Designing a minibinder against a VapC family toxin

How can a small helical protein cover a surface where greasy side chains lie among charges of both signs? Burying hydrocarbon generally pays, but burying a charge costs energy unless a partner replaces the water it loses. That is the problem posed by this site on a type II toxin-antitoxin system VapC family toxin from Cyanophyceae.

Target sequence: MSIITKLELIVGCRNKQELDSLDKFLRQFSIIQLNAQISLKAEQLMGSYYLSHGLLIPDALIAATAIENQIPLLSKNQRDYRFISELNLLKYP

Starting binder, 77 residues: QQQQQREAVERMMLREFDEVEREEAEDPADRRLVERVRAEVYLELPARSAAAAAPLIPSAAPILRRVLRRRRERRRQ

Structure prediction before any mutation:
């Protein structure tokens, strides 16, 4: 799981109890941290796809994380990410 | 068999996320967040027994509903 997805979930918490509950859930996943290579890739993706496709910053960082770690991004709706040619998209049920 | 039970748990888990998306997601960014969490839960299923996997889904749905409701509240302010 990208650190970006974890941060998006943290922002939904309103108190310490909700944050603790989220933390317990997230311990079941490996969290992939950002690094300089991921941030440079996200910058390249934003430069390539913001004007043409409205690529959002969270999605650029998530795609960059998958590209730089050489892992697929699973997507039920391939149209959301297909324009990112470097991304290995896999369909799943 | 174990494979049939695993597939049934898998379908139940994935359907609950589809309900969250339908009920709570208002824009494409919301839908992508639900799908990212759904995919991560799906990827954990091969490493777990059907009984162990079932608790994962109940924890994810309330968390996502809370997050999406808060995002919706912020958009309306």
């Amino acid at each position: 799981m990208s650190i970006i997805t974890k941060l998006e979930l943290i922002v939904g918490c309103r108190n310490k109890q909700e944050l603790d509950s989220l933390d317990k859930f997230l311990r079941q996943f490996s969290i992939i941290q950002l690094n300089a290579q991921i941030s440079l890739k996200a910058e390249q993706l934003m430069g390539s796809y913001y004007l043409s496709h409205g690529l959002l910053i969270p999605d650029a960082l998530i795609a960059a994380t998958a590209i730089e770690n050489q892992i697929p991004l699973l997507s039920k709706n391939q149209r959301d990410y297909r324009f990112i040619s470097e991304l290995n998209l896999l369909k799943y049920p | 068999q174990q494979q049939q039970q695993r597939e049934a748990v898998e379908r139940m888990m994935l359907r609950e996320f589809d309900e969250v998306e339908r009920e709570e997601a208002e824009d494409p960014a919301d839908r992508r967040l639900v799908e990212r969490v759904r995919a991560e839960v799906y990827l954990e299923l091969p490493a777990r027994s059907a009984a162990a996997a079932a608790p994962l889904i109940p924890s994810a749905a309330p968390i996502l509903r809370r997050v999406l409701r808060r995002r919706r509240e912020r958009r309306r302010q």

Every structure and binding outcome here is computed, with no measured affinity behind it. Each variant is made from, and compared with, the best design so far, initially the starting binder. Edits always refer to binder residues.

1. Q: What do Arg31Lys in helix 2 and Arg66Lys and Arg70Ile in helix 3 do? A: Predicted affinity falls, and the edits are dropped. Ile70 still rests on target Gly12 and Arg14 and removes a like-charge pairing, but Lys66 loses the salt bridge to target Glu18, and Lys31 finds no lasting partner. Keeping a charge does not guarantee keeping its contact.

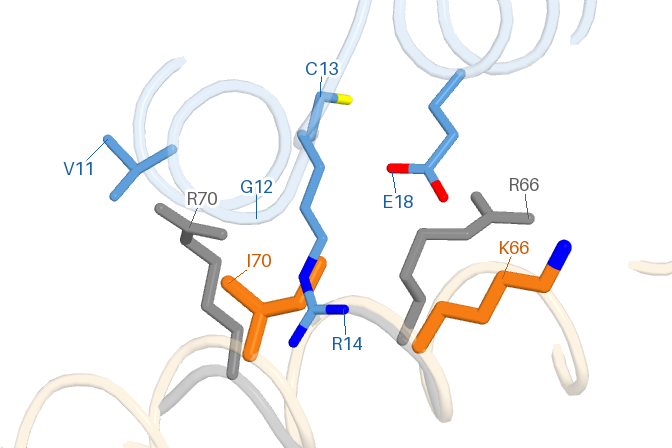
Arg70Ile and Arg66Lys near target Gly12, Arg14 and Glu18, with old side chains gray, new ones orange and target residues blue. Dashes in these pictures mark polar contacts in a single prediction; the description keeps to bonds found in a majority of the models.

2. Q: What follows from Ala29Pro, Ile63Lys and Val67Pro? A: The variant is predicted to bind far more weakly. It cannot be placed reliably on the target. In helix 3, Ile63 originally covers target Leu22 and Phe25, and Val67 covers target Leu9 and Gly12. A charge probably suits this greasy patch poorly, and the prolines may disrupt helices 2 and 3.

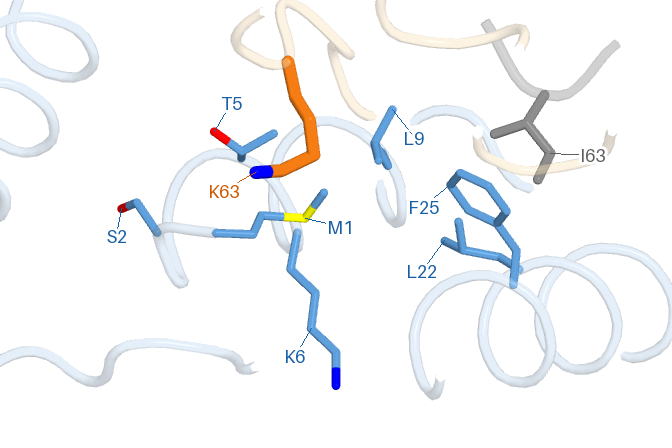
Ile63Lys, laid onto the earlier pose, near target Leu9, Leu22 and Phe25.

3. Q: How do Val41Ala and Glu73Leu fare? A: Predicted affinity falls steeply, and the binding arrangement becomes uncertain. Alanine trims a helix 2 side chain that meets target Phe29, while leucine cannot make helix 3's salt bridge to target Arg14. Either loss might contribute.

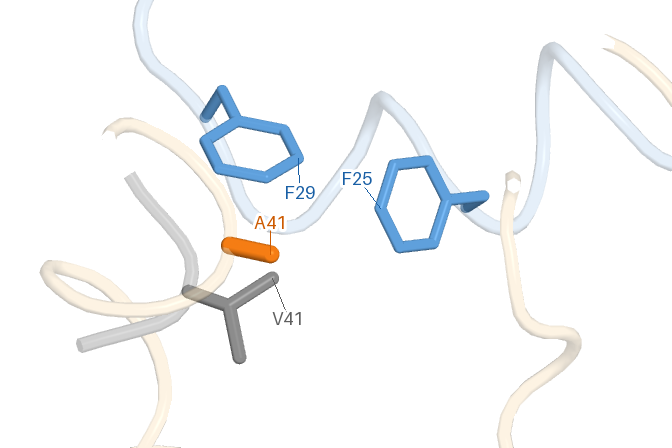
Val41Ala beside target Phe25 and Phe29.

4. Q: What about Glu40Arg, Leu56Asn and Arg74Tyr? A: This is expected to be a much weaker binder, with no dependable model of the complex. Originally, Glu40 hydrogen-bonds to the target's Met1 backbone, Leu56 touches target Gln28, and Arg74 bonds to the target's Val11 backbone. Charge reversal at position 40 is one suspect, but it is not tested alone.

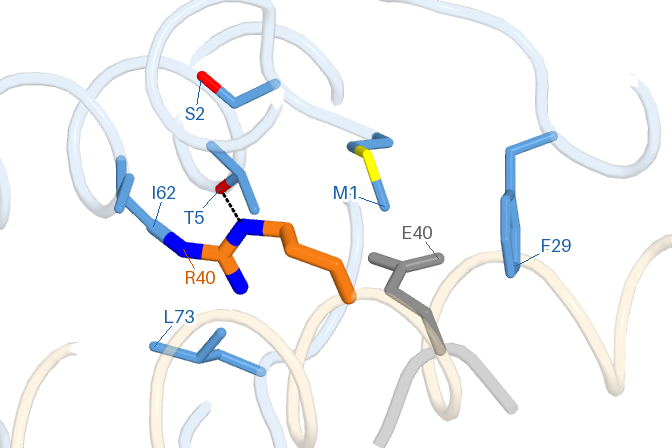
Glu40Arg near target Met1, Thr5 and Phe29.

5. Q: What happens with Arg48Thr and Val67His? A: Predicted affinity falls sharply. Loop residue 48 gives up only a glancing touch on target Gln28. His67 still meets target Leu9 and Gly12, but binder Arg71 loses its salt bridge to target Glu8. A larger, polar ring probably fits this spot less well than valine.

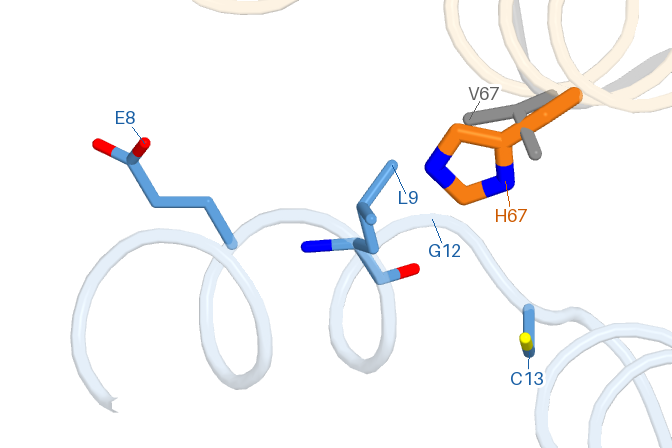
Val67His near target Glu8, Leu9 and Gly12, with the old binder laid onto the new pose.

6. Q: Where do Ser59Asn, Arg66Thr and Glu73Lys, all in helix 3, lead? A: Predicted affinity is about unchanged, so the starting design stays. Position 59 leaves target Phe25, and the salt bridges to target Glu18 and Arg14 disappear, while binder Val37 and Val41 gain contact with that phenylalanine. Either these bridges are worth little or the new packing compensates.

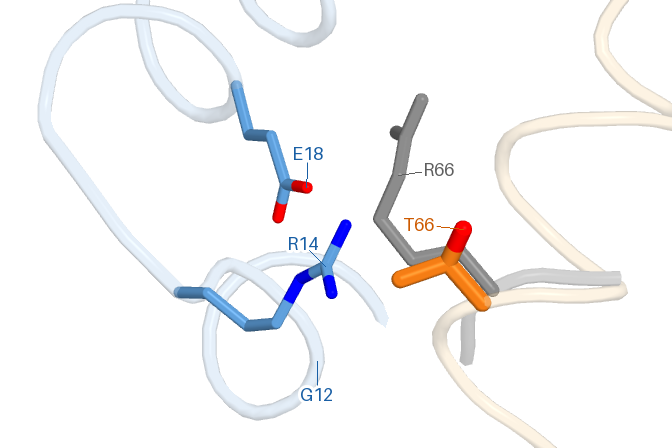
Arg66Thr near target Gly12, Arg14 and Glu18.

7. Q: What comes of Ala39Met and Arg74Ile? A: The variant is predicted to bind more weakly. In helix 2, Met39 reaches target Leu73 and Leu74 but gives up alanine's packing and backbone hydrogen bond with target Tyr92. Ile74 loses the bond to the target's Val11 backbone. The added greasy contact apparently fails to repay the losses.

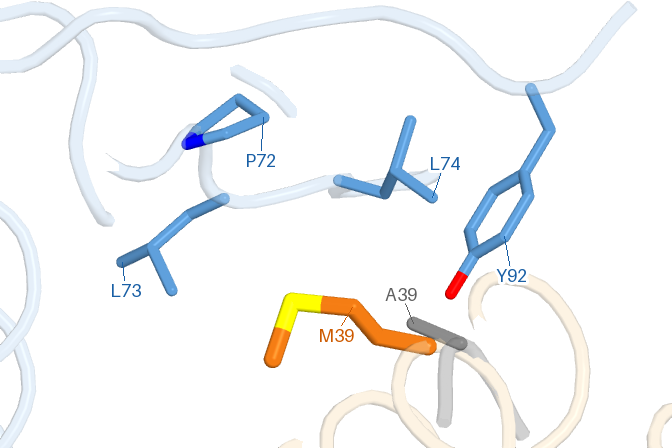
Ala39Met among target Leu73, Leu74 and Tyr92.

8. Q: How does helix 2 take Glu35Pro and Glu44Arg? A: A far weaker binder is expected, and no trustworthy pose emerges. Glu35 originally hydrogen-bonds to target Ser75 and the backbone of target Lys76 and Asn77, while Glu44 lies against target Phe29. Proline cannot reproduce that network and may also bend the helix.

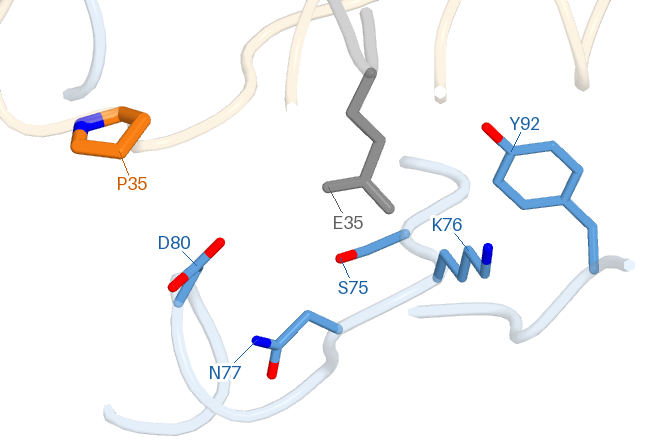
Glu35Pro, laid onto the earlier pose, near target Ser75, Lys76 and Asn77.

9. Q: And Arg36Val, Arg38Ile and Arg71His? A: Predicted affinity falls a long way, leaving the binder's placement unresolved. In the starting design, Arg36 pairs with target Glu8 and Asp59, Arg71 also pairs with that glutamate, and Arg38 hydrogen-bonds to target Tyr92 and Pro93. The shorter replacements probably leave these polar groups without partners.

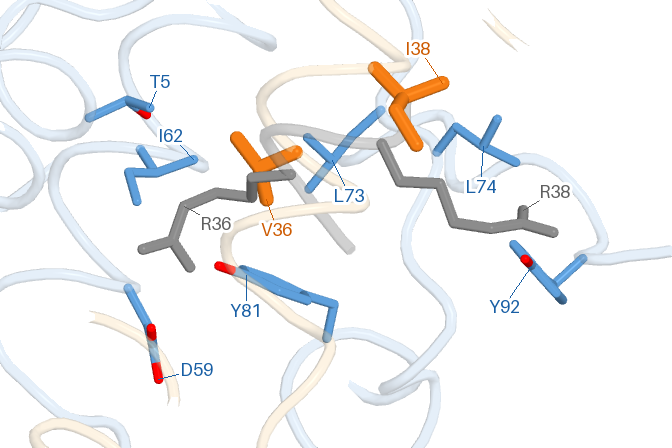
Arg36Val and Arg38Ile near target Thr5, Asp59 and Tyr92.

10. Q: What is the effect of Tyr42His and Arg70Met? A: The design is predicted to bind much more weakly, and its pose shifts. Position 42 in helix 2 trades target Leu74, Tyr92 and Pro93 for target Leu90, while Met70 only grazes target Val11 and Gly12. Tyrosine's broader ring may help seat the helix.

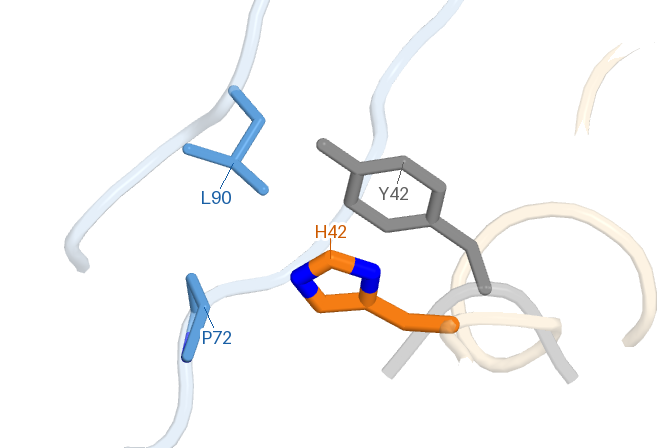
Tyr42His near target Pro72 and Leu90, with the old binder laid onto the new pose.

11. Q: What if Glu40Asp, Val41Leu and Tyr42Gln come together? A: Predicted affinity falls heavily, with no credible complex to inspect. This stretch originally spans target Met1, Phe29, Leu74, Tyr92 and Pro93. Losing the ring at 42 or reshaping position 41 could spoil the fit to this largely nonpolar surface.

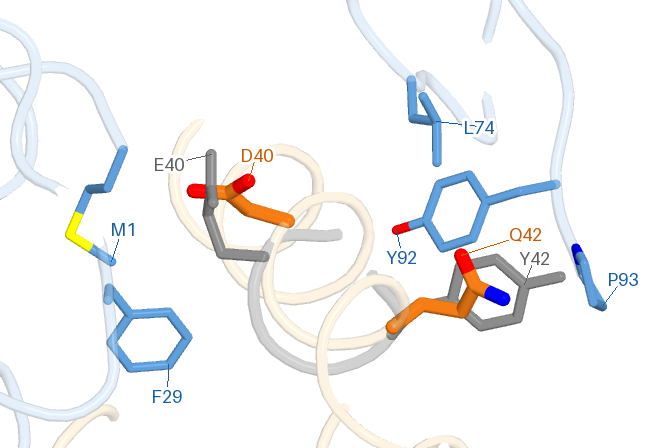
Glu40Asp and Tyr42Gln, laid onto the earlier pose, near target Met1, Phe29 and Tyr92.

12. Q: How do Val37Ile, Arg38Phe and Val67Phe compare? A: They give what is expected to be a far weaker binder. Phe38 replaces hydrogen bonding with packing against target Leu74, Tyr92 and Pro93, but the pose moves, positions 37 and 67 leave target Leu9, and salt bridges to target Asp59 and Lys76 break. The valine sites may lack room for extra bulk.

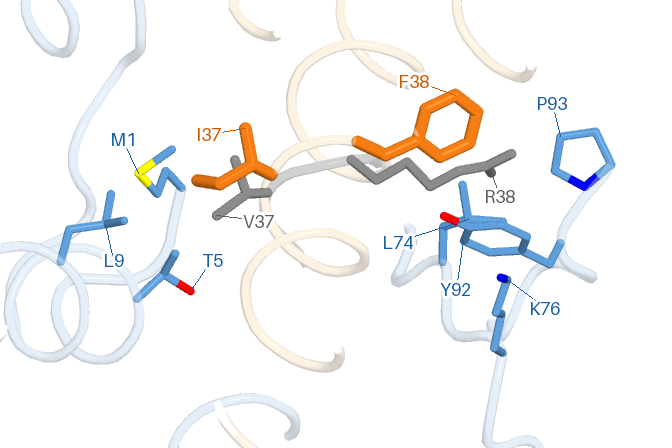
Arg38Phe and Val37Ile near target Leu9, Leu74 and Tyr92.

13. Q: What do Ser59Phe and Arg70Phe do? A: This variant is predicted to bind more tightly and becomes the best design so far. Phe59 covers target Lys24 as well as Phe25. Phe70 keeps target Gly12 and Arg14, adds Cys13, and removes a positive charge beside that arginine. Broader packing plausibly outweighs the lost bridge from binder Arg71 to target Glu8, though neither edit can claim the credit alone.

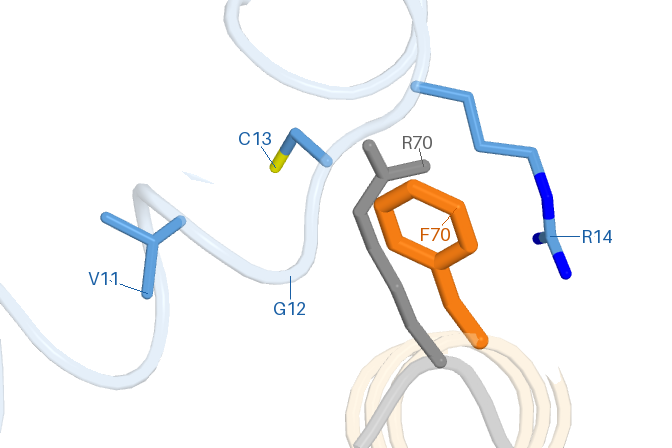
Arg70Phe beside target Gly12, Cys13 and Arg14.

14. Q: What follows from Arg32Met and Val41Leu in helix 2? A: Predicted affinity falls sharply, and neither edit is kept. Met32 touches target Asp80 and Tyr81 but forfeits the salt bridge to target Asp59, and binder Glu35 loses its bonds to target Ser75 and Asn77. Leu41 reaches target Phe25 as well as Phe29, yet extra packing seems a poor substitute for those polar contacts.

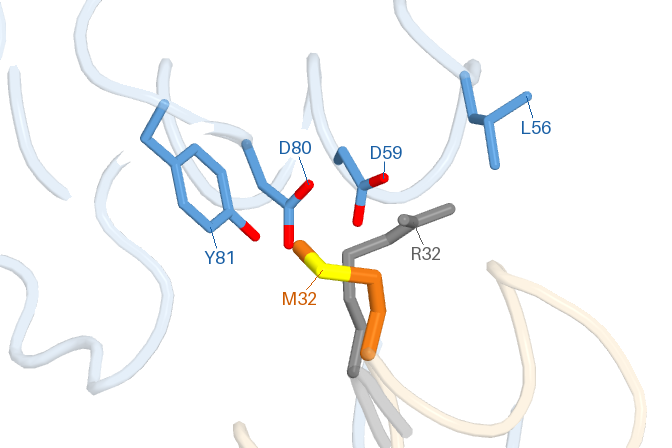
Arg32Met near target Asp59, Asp80 and Tyr81.

15. Q: How do Arg38Lys, Glu40Asp and Leu56Phe fare? A: The result is predicted to bind far more weakly and is set aside. Lys38 loses the hydrogen bonds to target Tyr92 and Pro93 while staying near target Lys76, perhaps leaving repulsion uncompensated. Asp40 loses the bond to target Met1, and Phe56 moves from target Gln28 to Leu22 and Phe25.

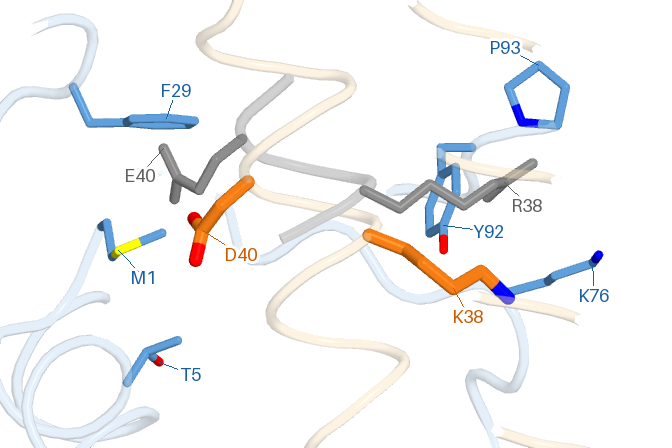
Arg38Lys and Glu40Asp near target Met1, Lys76 and Tyr92.

16. Q: What happens with Leu14Phe, Glu35Asp and Glu40Asp? A: Predicted affinity rises, and all three edits are kept. In helix 1, Phe14 extends leucine's contact with target Pro93 to Leu74 and Tyr92. Asp35 keeps bonds to target Ser75 and Lys76, loses those to Asn77 and Tyr92, and no longer sits near the target's like-charged Asp80. Asp40 still touches target Met1 and Phe29 without its hydrogen bond, and binder Glu21 gains a salt bridge to target Lys76. Wider packing and less repulsion may explain the gain. Glu40Asp also appears in two much poorer variants, so its own effect is unclear.

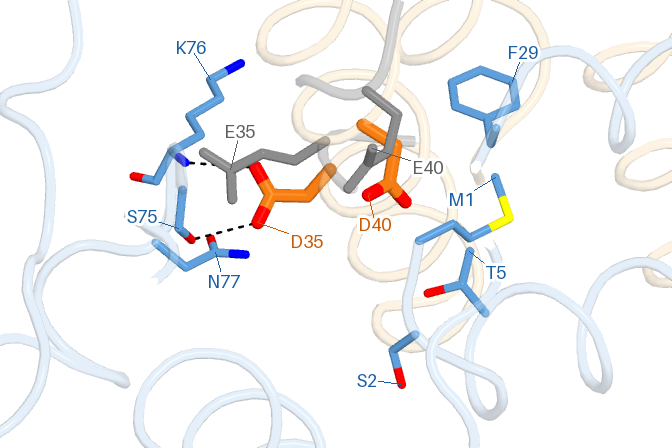
Glu35Asp and Glu40Asp near target Met1, Phe29, Ser75 and Lys76.

The best design overall is variant 16, which carries Leu14Phe, Glu35Asp, Glu40Asp, Ser59Phe and Arg70Phe. Its interface is modelled with confidence, and it is predicted to bind far more tightly than the starting design.

Final sequence: QQQQQREAVERMMFREFDEVEREEAEDPADRRLVDRVRADVYLELPARSAAAAAPLIPFAAPILRRVLRFRRERRRQ

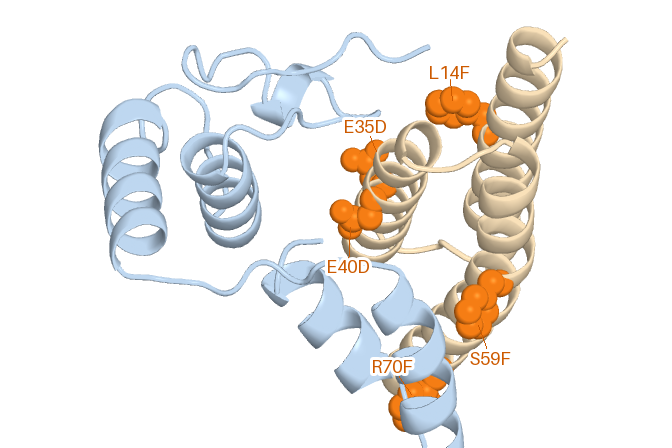
The whole final complex, with the target pale blue, the binder pale orange and side chains that differ from the start as orange spheres.

What, then, does this target want? Since the edits come in groups, each preference is an inference. The predictions favor aromatic rings at binder position 14, against target Leu74, Tyr92 and Pro93; at 59, against target Lys24 and Phe25; and at 70, over target Gly12 to Arg14. In helix 2 they favor keeping Arg32 and Arg36 opposite the target's acidic Asp59 and Glu8, an acid at 35 for the target's Ser75 loop, Arg38 bonded to target Tyr92, and Tyr42 on target Leu74.

They also favor compact hydrophobic residues at binder positions 37, 41, 63 and 67, facing target Leu9, Leu22, Phe25 and Phe29. They argue against prolines within the helices, charge or extra bulk at those compact sites, and trading helix 2's polar contacts for greasy ones.